Nanobody variants against ribosomal protein bS6

The target is the small ribosomal subunit protein bS6 from Alphaproteobacteria.

Target sequence: MPNYEHVFICRQDLTSAQAETIAEEFKGTLIDNGGKVFGTEYWGLRSIAYRMNKNRKGHYFMFKSESNSKAVAEMERLMNIHEDIMRFLTIKVKEHADGDSIMMNNKSKDDEERV

Starting nanobody, numbered consecutively along the chain: QVQLVESGGGSVQAGGSLRLSCAASGQPLENYNIGWFRQAPGKEREGVAALIPDFDLLYYADSVKGRFTVSLDNAKNTVYLQMNSLKPEDTALYYCAAQEIRLGVRFEPGEFDYWGQGTQVTVSA

Computed backbone of the complex, before any changes:
């Protein structure tokens, strides 16, 4: 089965516990449809950097999975209609890296230099 | 409608560097998700690097992490792929691609709407 990284953003007015519950539900959707989840990262309540007239924040989550296309499509379908999901992104990868992603360690420094 | 033109490809020895450019016209690139893809002969097109502005996210394939850097120059409406410590296995036709920002997206070749013509990178041992 292909490997994926899934990133999504929950609306800012949720508590981190509420956002984590949503993340667990989506992981459950992958698993119930035959996927495997290998890791989960919470990237925090972060400003959405896309050029906006309003400052917006969201709870950023990432999980690594090994899933078939039907399981990913079903999770994405549910994310697309979920009132608390602001954005989601699926990246197909060849293999999962060990350890924390770059976003856990130094995610904002390079952006500041390019403004 | 955005139009993309890659440049900067060429031949280099292993250990060398190249900087690819992807110049855009028609629309500002800051309003798109931008990906660099590559395709070696007889292989499937694969994602190399991505700039995802609304997530404030830079993505790199594991095979290029630490060696490749993607950046955007809004004033020139141009995205760059700086490729350092090049290896023979990096030999491929490199493509710049853009997709519309929407609630949910995938970084797969079939999900990108706008493509450049490609620029060849050849790395000799």
């Amino acid at each position: 089965m292909p490997n994926y990284e899934h990133v999504f953003i929950c609306r800012q007015d949720l508590t981190s516990a509420q956002a984590e519950t949503i993340a667990e539900e989506f992981k459950g959707t992958l698993i119930d449809n035959g996927g495997k989840v290998f890791g989960t990262e919470y990237w925090g309540l972060r400003s959405i950097a896309y050029r906006m007239n309003k400052n917006r924040k969201g709870h950023y989550f990432m999980f690594k999975s090994e899933s078939n296309s039907k399981a990913v499509a079903e999770m994405e379908r549910l994310m697309n209609i979920h009132e608390d999901i602001m954005r989601f992104l699926t990246i197909k990868v060849k293999e999962h890296a060990d350890g924390d992603s770059i976003m856990m360690n130094n995610k904002s420094k390079d952006d500041e230099e390019r403004v | 409608q955005v139009q993309l033109v890659e440049s900067g490809g060429g031949s280099v020895q292993a250990g060398g560097s190249l900087r690819l450019s992807c110049a855009a016209s028609g629309q500002p690139l800051e309003n798109y998700n931008i990906g660099w893809f590559r395709q070696a002969p007889g292989k499937e097109r694969e994602g190399v690097a991505a700039l995802i502005p609304d997530f404030d996210l830079l993505y790199y394939a594991d095979s290029v992490k630490g060696r490749f850097t993607v950046s955007l120059d809004n004033a020139k409406n141009t995205v760059y792929l700086q490729m350092n410590s090049l290896k023979p296995e990096d030999t491929a036709l490199y493509y710049c691609a853009a997709q519309e920002i929407r609630l949910g997206v995938r970084f797969e070749p079939g999900e990108f709407d706008y493509w450049g013509q490609g620029t060849q990178v050849t790395v000799s041992a």

All structures and effects reported here are computed rather than measured, and each ranking reflects how a predictive model rates the interface.

1. The first mutant is F55K/G104L. In the binder's CDR2, F55 packs against target V7, I9, Y60, R87, F88 and L89 and has a backbone hydrogen bond to Y60, while G104 in CDR3 only grazes target F88. The mutant ranks far worse than the parent sequence, and no reliable pose emerges. Placing a charge in a largely hydrophobic patch is a plausible cause, although the leucine may also contribute.

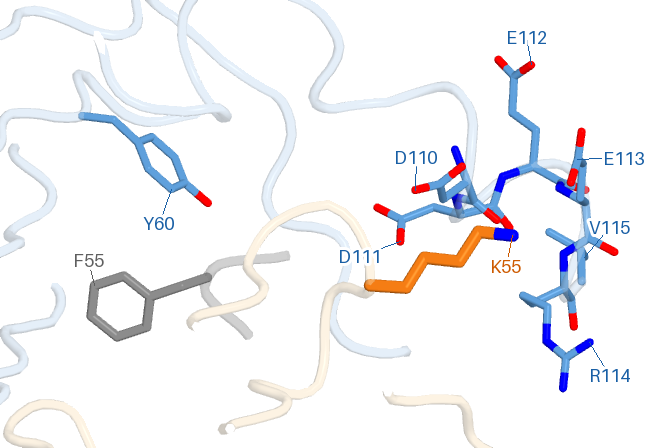
F55K laid onto the parent's pose near target Y60 and D110 to V115, with the old side chain gray, the new one orange and target residues blue. Only one of the repeated predictions is pictured each time, with dashes for its possible hydrogen bonds; the discussion ignores those that don't recur across predictions.

2. D54I replaces a CDR2 aspartate that lies against target Y50 and forms a salt bridge with target R87. This mutant ranks far worse and cannot be placed with confidence. Isoleucine gives up the charge pairing, but the larger problem may be fitting a bulky, branched hydrocarbon into a polar spot.

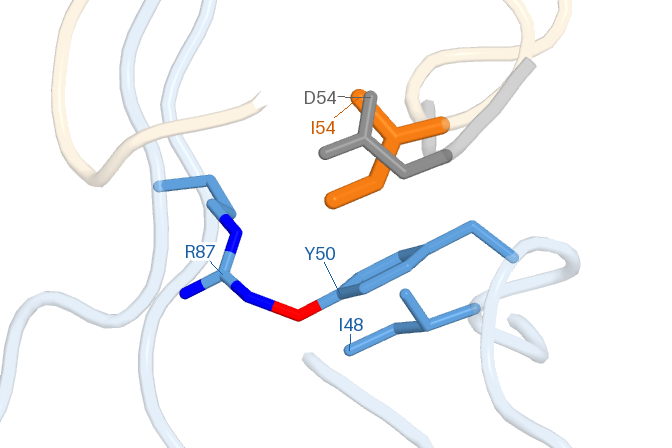
D54I with target I48, Y50 and R87.

3. In CDR3, E108 makes only marginal contact with target K92. Replacing it in E108Y gives a mutant that ranks worse. The tyrosine packs against target Y4, T90 and K92, but binder F55 loses its packing with target Y60, binder L57 leaves target W43, and binder D62 approaches the like-charged target E5. The gain at the edge seems to come at the expense of the CDR2 fit.

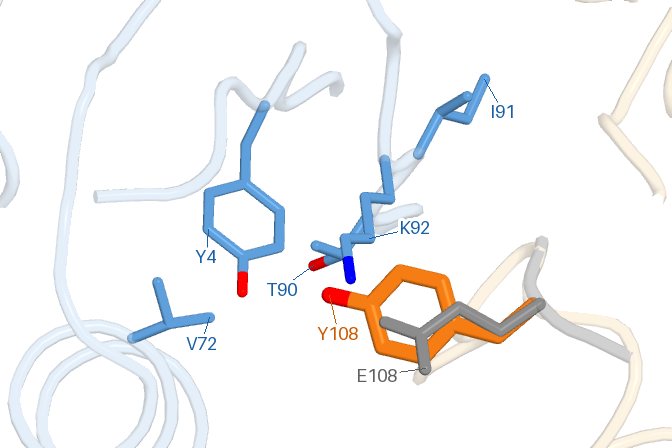
E108Y with target Y4, V72, T90, I91 and K92.

4. L57V shortens a CDR2 side chain that rests on target W43 and M103. It ranks worse than the parent sequence. Valine holds no lasting contact with the target, and the salt bridge between binder framework residue E46 and target K94 also disappears. Leucine's extra reach is probably needed to meet this hydrophobic surface.

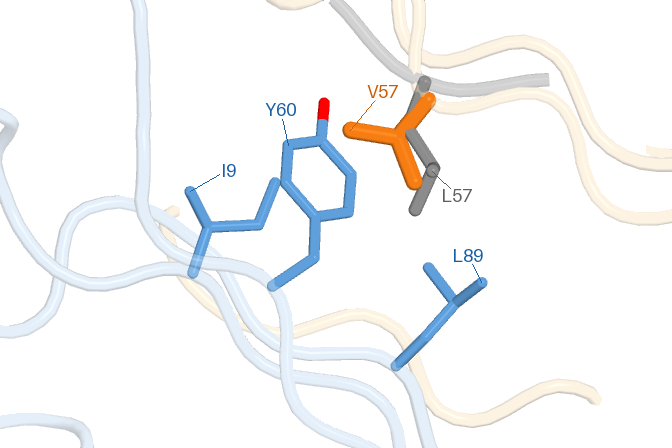
L57V, with the parent laid onto the mutant's pose, beside target I9, Y60 and L89.

5. P53F/D54P alters adjacent CDR2 residues that both touch target Y50, with D54 also pairing with target R87. The double mutant ranks worse. F53 finds no stable partner, and P54 packs against R87 without a salt bridge. Binder L57 gains target L89, but binder F55 loses its packing with target V7 and Y60. The loop appears to be reshaped, though neither replacement can be singled out.

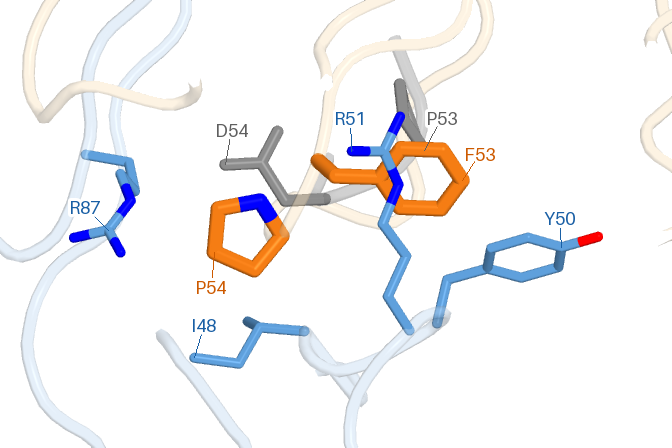
P53F/D54P with target I48, Y50, R51 and R87.

6. The next mutant is L103R/V105I, in CDR3. L103 packs against target N80 and F88, and V105 against target L89. Their main chains hydrogen-bond to the target strand, L103 at F88 and V105 at F88 and T90. The ranking is essentially unchanged, so the parent sequence stays. The strand pairing survives, I105 still meets L89, and R103 adds hydrogen bonds to the backbone of target M79, N80, H82 and I85. Binder P53 meanwhile loses target Y50. The site evidently accepts a long basic side chain, with no net gain in this combination.

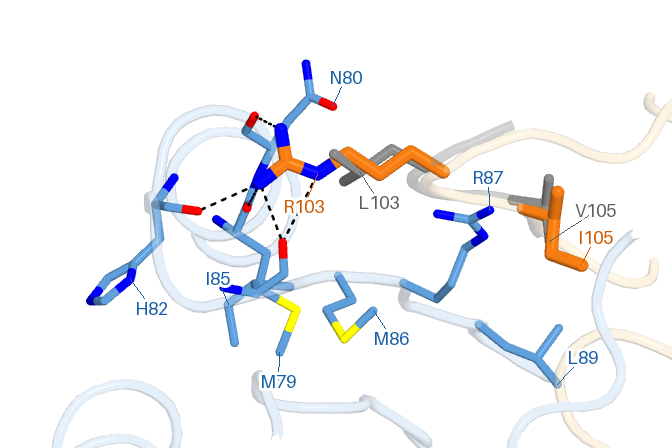
L103R/V105I with target M79, N80, H82, I85, M86, R87 and L89.

7. R102Y/R106K changes two CDR3 arginines. R102 brushes target R87, whereas R106 lies against target E76 and forms a salt bridge with it. The result ranks far worse, with no dependable pose. Lysine keeps the charge but may not reproduce arginine's reach and hydrogen-bonding geometry. The tyrosine could equally be responsible.

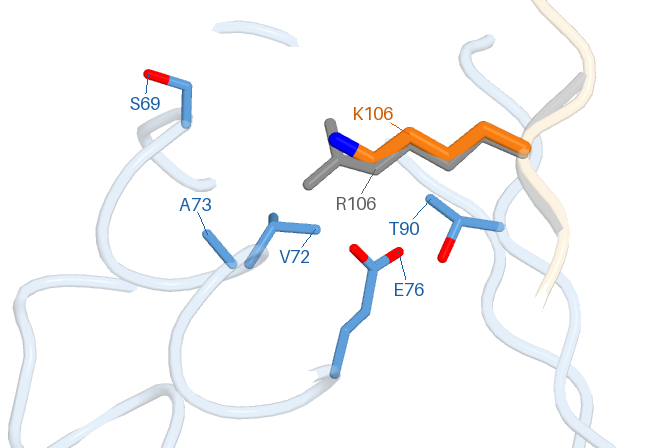
R106K with target S69, V72, A73, E76 and T90.

8. N31G removes a CDR1 side chain at a position that hydrogen-bonds to target Y50. It ranks about level with the parent sequence and is not kept. Glycine makes no persistent contact, and the binder also loses the E46 salt bridge to target K94 and the P53 packing on Y50. Binder D54 gains a backbone hydrogen bond to target Y60. The N31 bond appears dispensable.

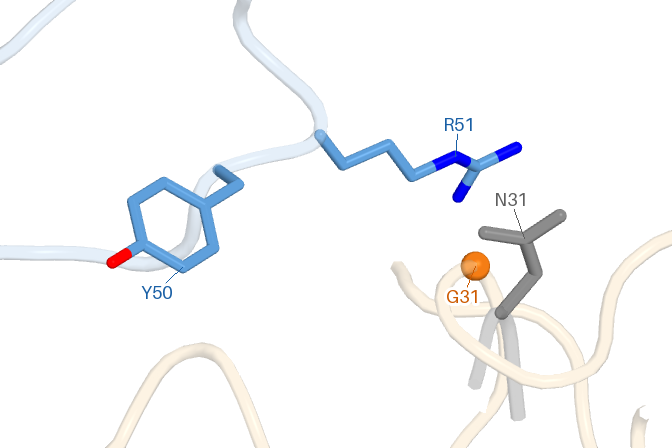
N31G with target Y50 and R51.

9. G104P replaces the glycine that lightly touches target F88, between the strand-pairing binder residues L103 and V105. The mutant ranks far worse and yields no trustworthy pose. This stretch probably needs glycine's small size or backbone freedom, which would also fit the result for the first mutant, where leucine stands here.

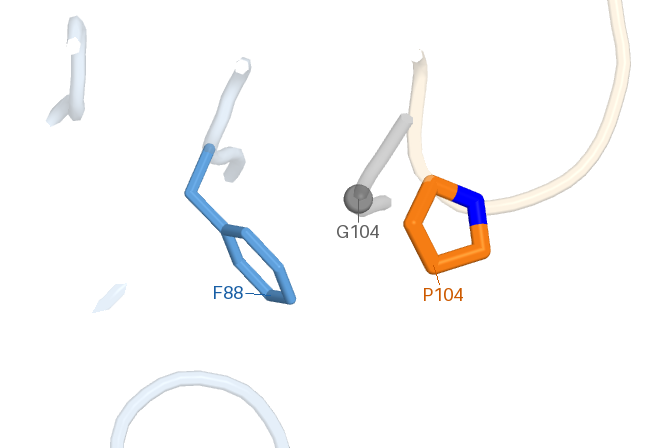
G104P with target F88.

10. D54S/F55L replaces both the aspartate that contacts target Y50 and R87 and the phenylalanine in the patch around target V7, I9 and L89. This mutant ranks better and becomes the parent sequence. S54 only skims Y50 and R87. L55 keeps the packing with target V7, I9, R87, F88 and L89 and the backbone hydrogen bond to target Y60, though it no longer packs on Y60. Binder L103 loses target N80. The R87 salt bridge is thus not essential. Smaller side chains may let the loop settle more easily, but their separate effects are unknown.

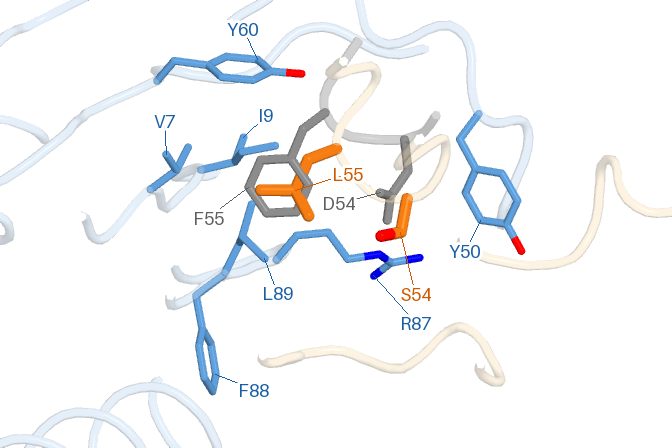
D54S/F55L with target V7, I9, Y50, Y60, R87, F88 and L89.

11. CDR3 residue I101 packs against target Y50. The mutant I101M ranks far worse than the new parent sequence. Methionine keeps no regular contact with the target, and the salt bridge from binder E46 to target K94 is lost. A compact, branched side chain may support this loop better than a flexible one, although the contacts hardly explain so large a drop.

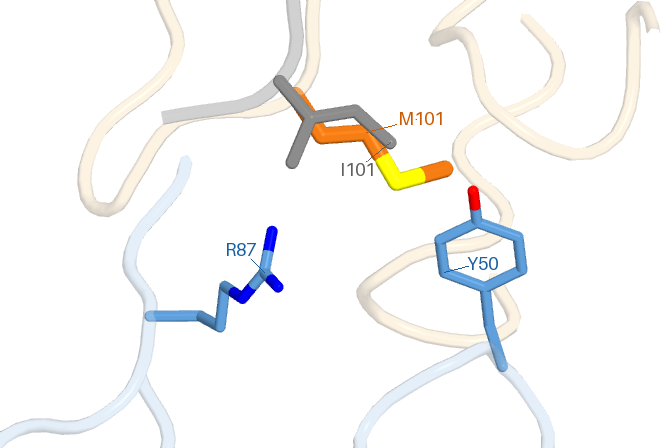
I101M with target Y50 and R87.

12. In L58P/F107P, the CDR2 leucine has only a glancing contact with target R114, while the CDR3 phenylalanine packs against target I91 and shares a main-chain hydrogen bond with target T90. The pair ranks far worse. The pose shifts, and neither proline stays in contact. Binder E46, I52 and L55 lose target K94, L89 and F88, respectively, while binder L57 gains target M103. Proline lacks an amide hydrogen and suits strands poorly, so either replacement could be disruptive.

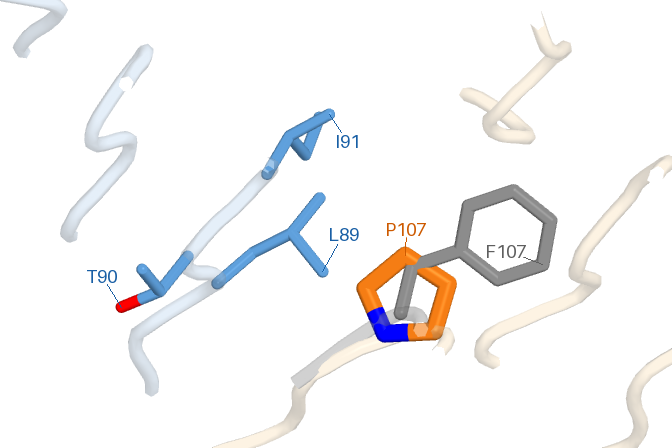
F107P with target L89, T90 and I91.

13. L55K/R106N replaces the leucine in the target's V7, I9 and L89 patch and the arginine paired with target E76. It ranks far worse, and the complex has no well-defined pose. Lysine again brings charge to a nonpolar surface, and asparagine cannot form the salt bridge. Both are plausible causes.

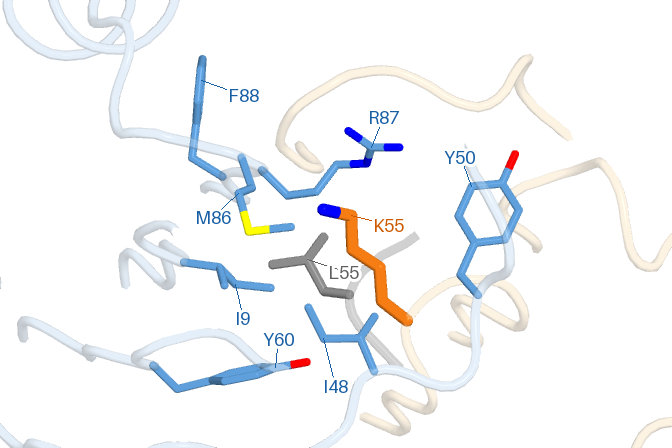
L55K laid onto the parent's pose near target I9, I48, Y50, Y60, M86, R87 and F88.

14. P53A removes the proline ring that rests on target Y50. The mutant ranks better and is carried forward as the parent sequence. Alanine makes only faint contact with Y50, so added packing does not explain the gain. Releasing proline's constraint on the CDR2 backbone may be what helps.

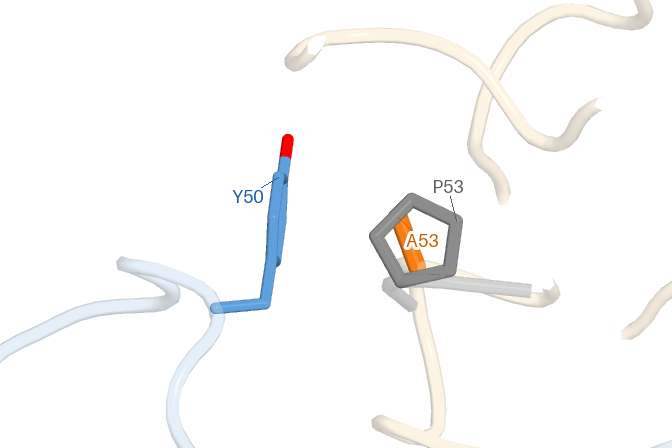
P53A with target Y50.

15. The mutant N31S/D56R changes a CDR1 residue that now just brushes target Y50 and R51 and a CDR2 residue that packs against target A49. Its rank hardly moves, and the parent sequence is retained. S31 drifts out of contact, while R56 lies along target S47, I48, A49 and Y50 and hydrogen-bonds to the A49 backbone. The added contacts may only offset the cost of ordering a long side chain.

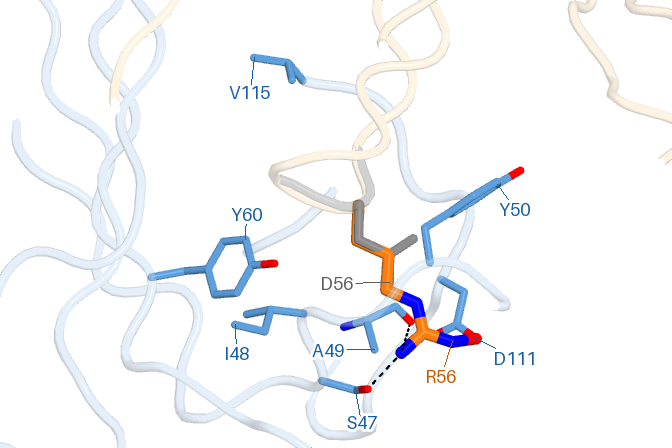
D56R with target S47, I48, A49, Y50, Y60, D111 and V115.

16. Binder I52 and V105 both pack against target L89, and V105 also pairs with the backbone of target F88 and T90. Together, I52L/V105W ranks far worse. W105 retains valine's contacts, but L52 scarcely reaches L89, binder L55 loses target F88 and binder L57 loses target V7. The large indole may push CDR2 away, though the effect of I52L is not separated from it.

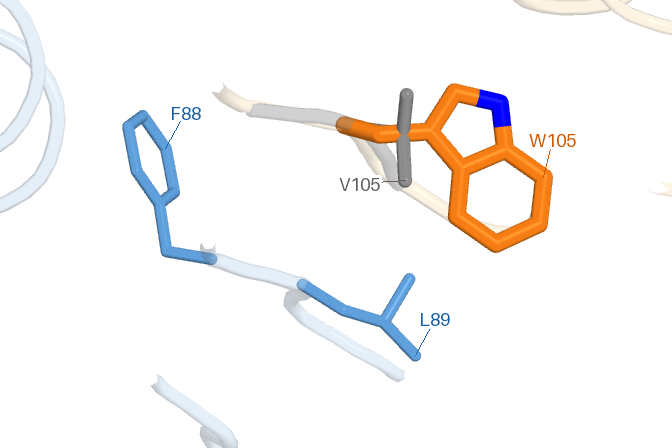
V105W with target F88 and L89.

17. I52F/L103K replaces the isoleucine on target L89 and the leucine that packs against target F88 and pairs with its backbone. The mutant ranks better and takes over as the parent sequence. F52 still meets L89. K103 keeps the F88 backbone bond, packs against target N80, I85, M86 and F88, and hydrogen-bonds to the backbone of target M79, N80, H82 and I85. Binder A53 and D56 gain packing with target Y50 and I48, respectively. Lysine's ammonium group probably suits the exposed carbonyls at the end of the target helix. Arginine makes similar bonds in mutant 6 without a net gain, however, so F52 may matter as much.

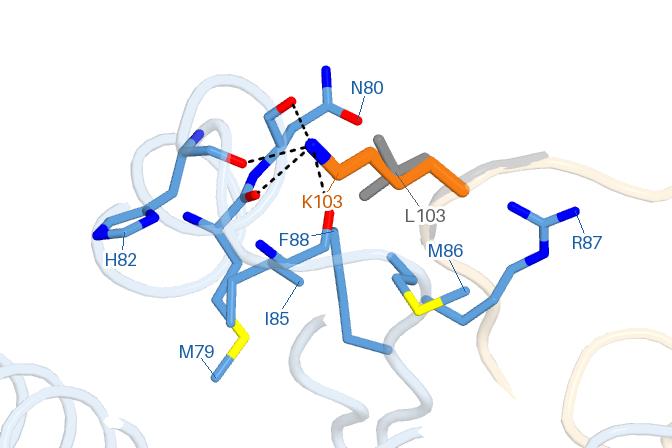
L103K with target M79, N80, H82, I85, M86, R87 and F88.

18. A53M lengthens the side chain that now packs against target Y50. The mutant ranks about the same, and alanine stays. Methionine also rests on Y50, while binder D56 loses target I48. The position seems to tolerate extra length without profiting from it.

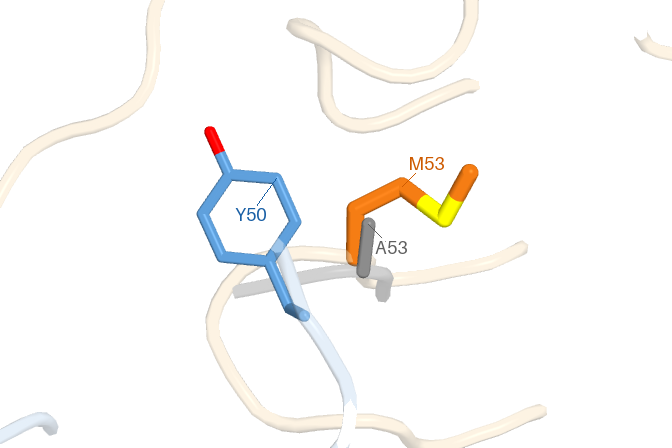
A53M with target Y50.

The best design overall is mutant 17, which carries I52F/P53A/D54S/F55L/L103K. It ranks far better than the starting nanobody, and its interface is predicted with confidence.

Final sequence: QVQLVESGGGSVQAGGSLRLSCAASGQPLENYNIGWFRQAPGKEREGVAALFASLDLLYYADSVKGRFTVSLDNAKNTVYLQMNSLKPEDTALYYCAAQEIRKGVRFEPGEFDYWGQGTQVTVSA

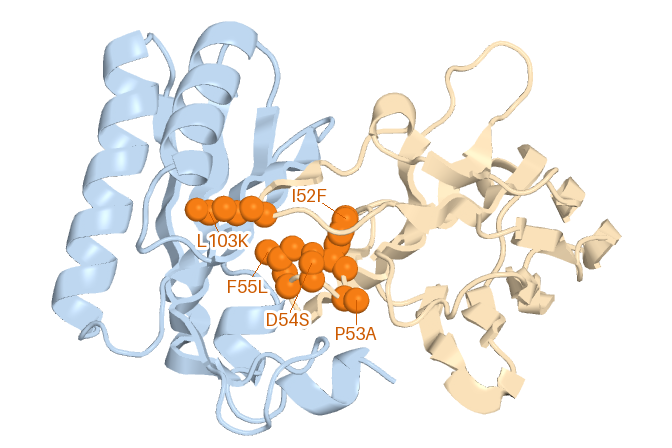
The final complex, with the target pale blue, the binder pale orange and the side chains that differ from the start shown as orange spheres.

Against this target, the predictions favor a CDR3 that pairs with the strand at target F88 to T90 through the main chain of binder positions 103, 105 and 107. The preferred arrangement has isoleucine at 101, glycine at 104, a modest branched side chain at 105 against target L89, and phenylalanine at 107 against target I91. Lysine at 103 reaches the target backbone between M79 and I85, and arginine at 106 pairs with target E76.

In CDR2, the predictions favor hydrophobic side chains over the target's sheet: binder F52 on L89, L55 on I9 and R87 to L89, L57 on V7, W43 and Y60, and Y59 on I91. Alanine or methionine serves at 53 beside target Y50, and a small polar serine suits 54. Binder positions 31 and 56 appear tolerant, and framework E46 supplies a salt bridge to target K94.

The single replacements to avoid, according to the predictions, are D54I, L57V, I101M, G104P and E108Y. Lysine at 55, tryptophan at 105, proline at 54, 58 or 107, and loss of R106 are also suspect, though each is seen only alongside another replacement. Extra contacts alone do not ensure a better rank, particularly when the CDR2 packing loosens in exchange.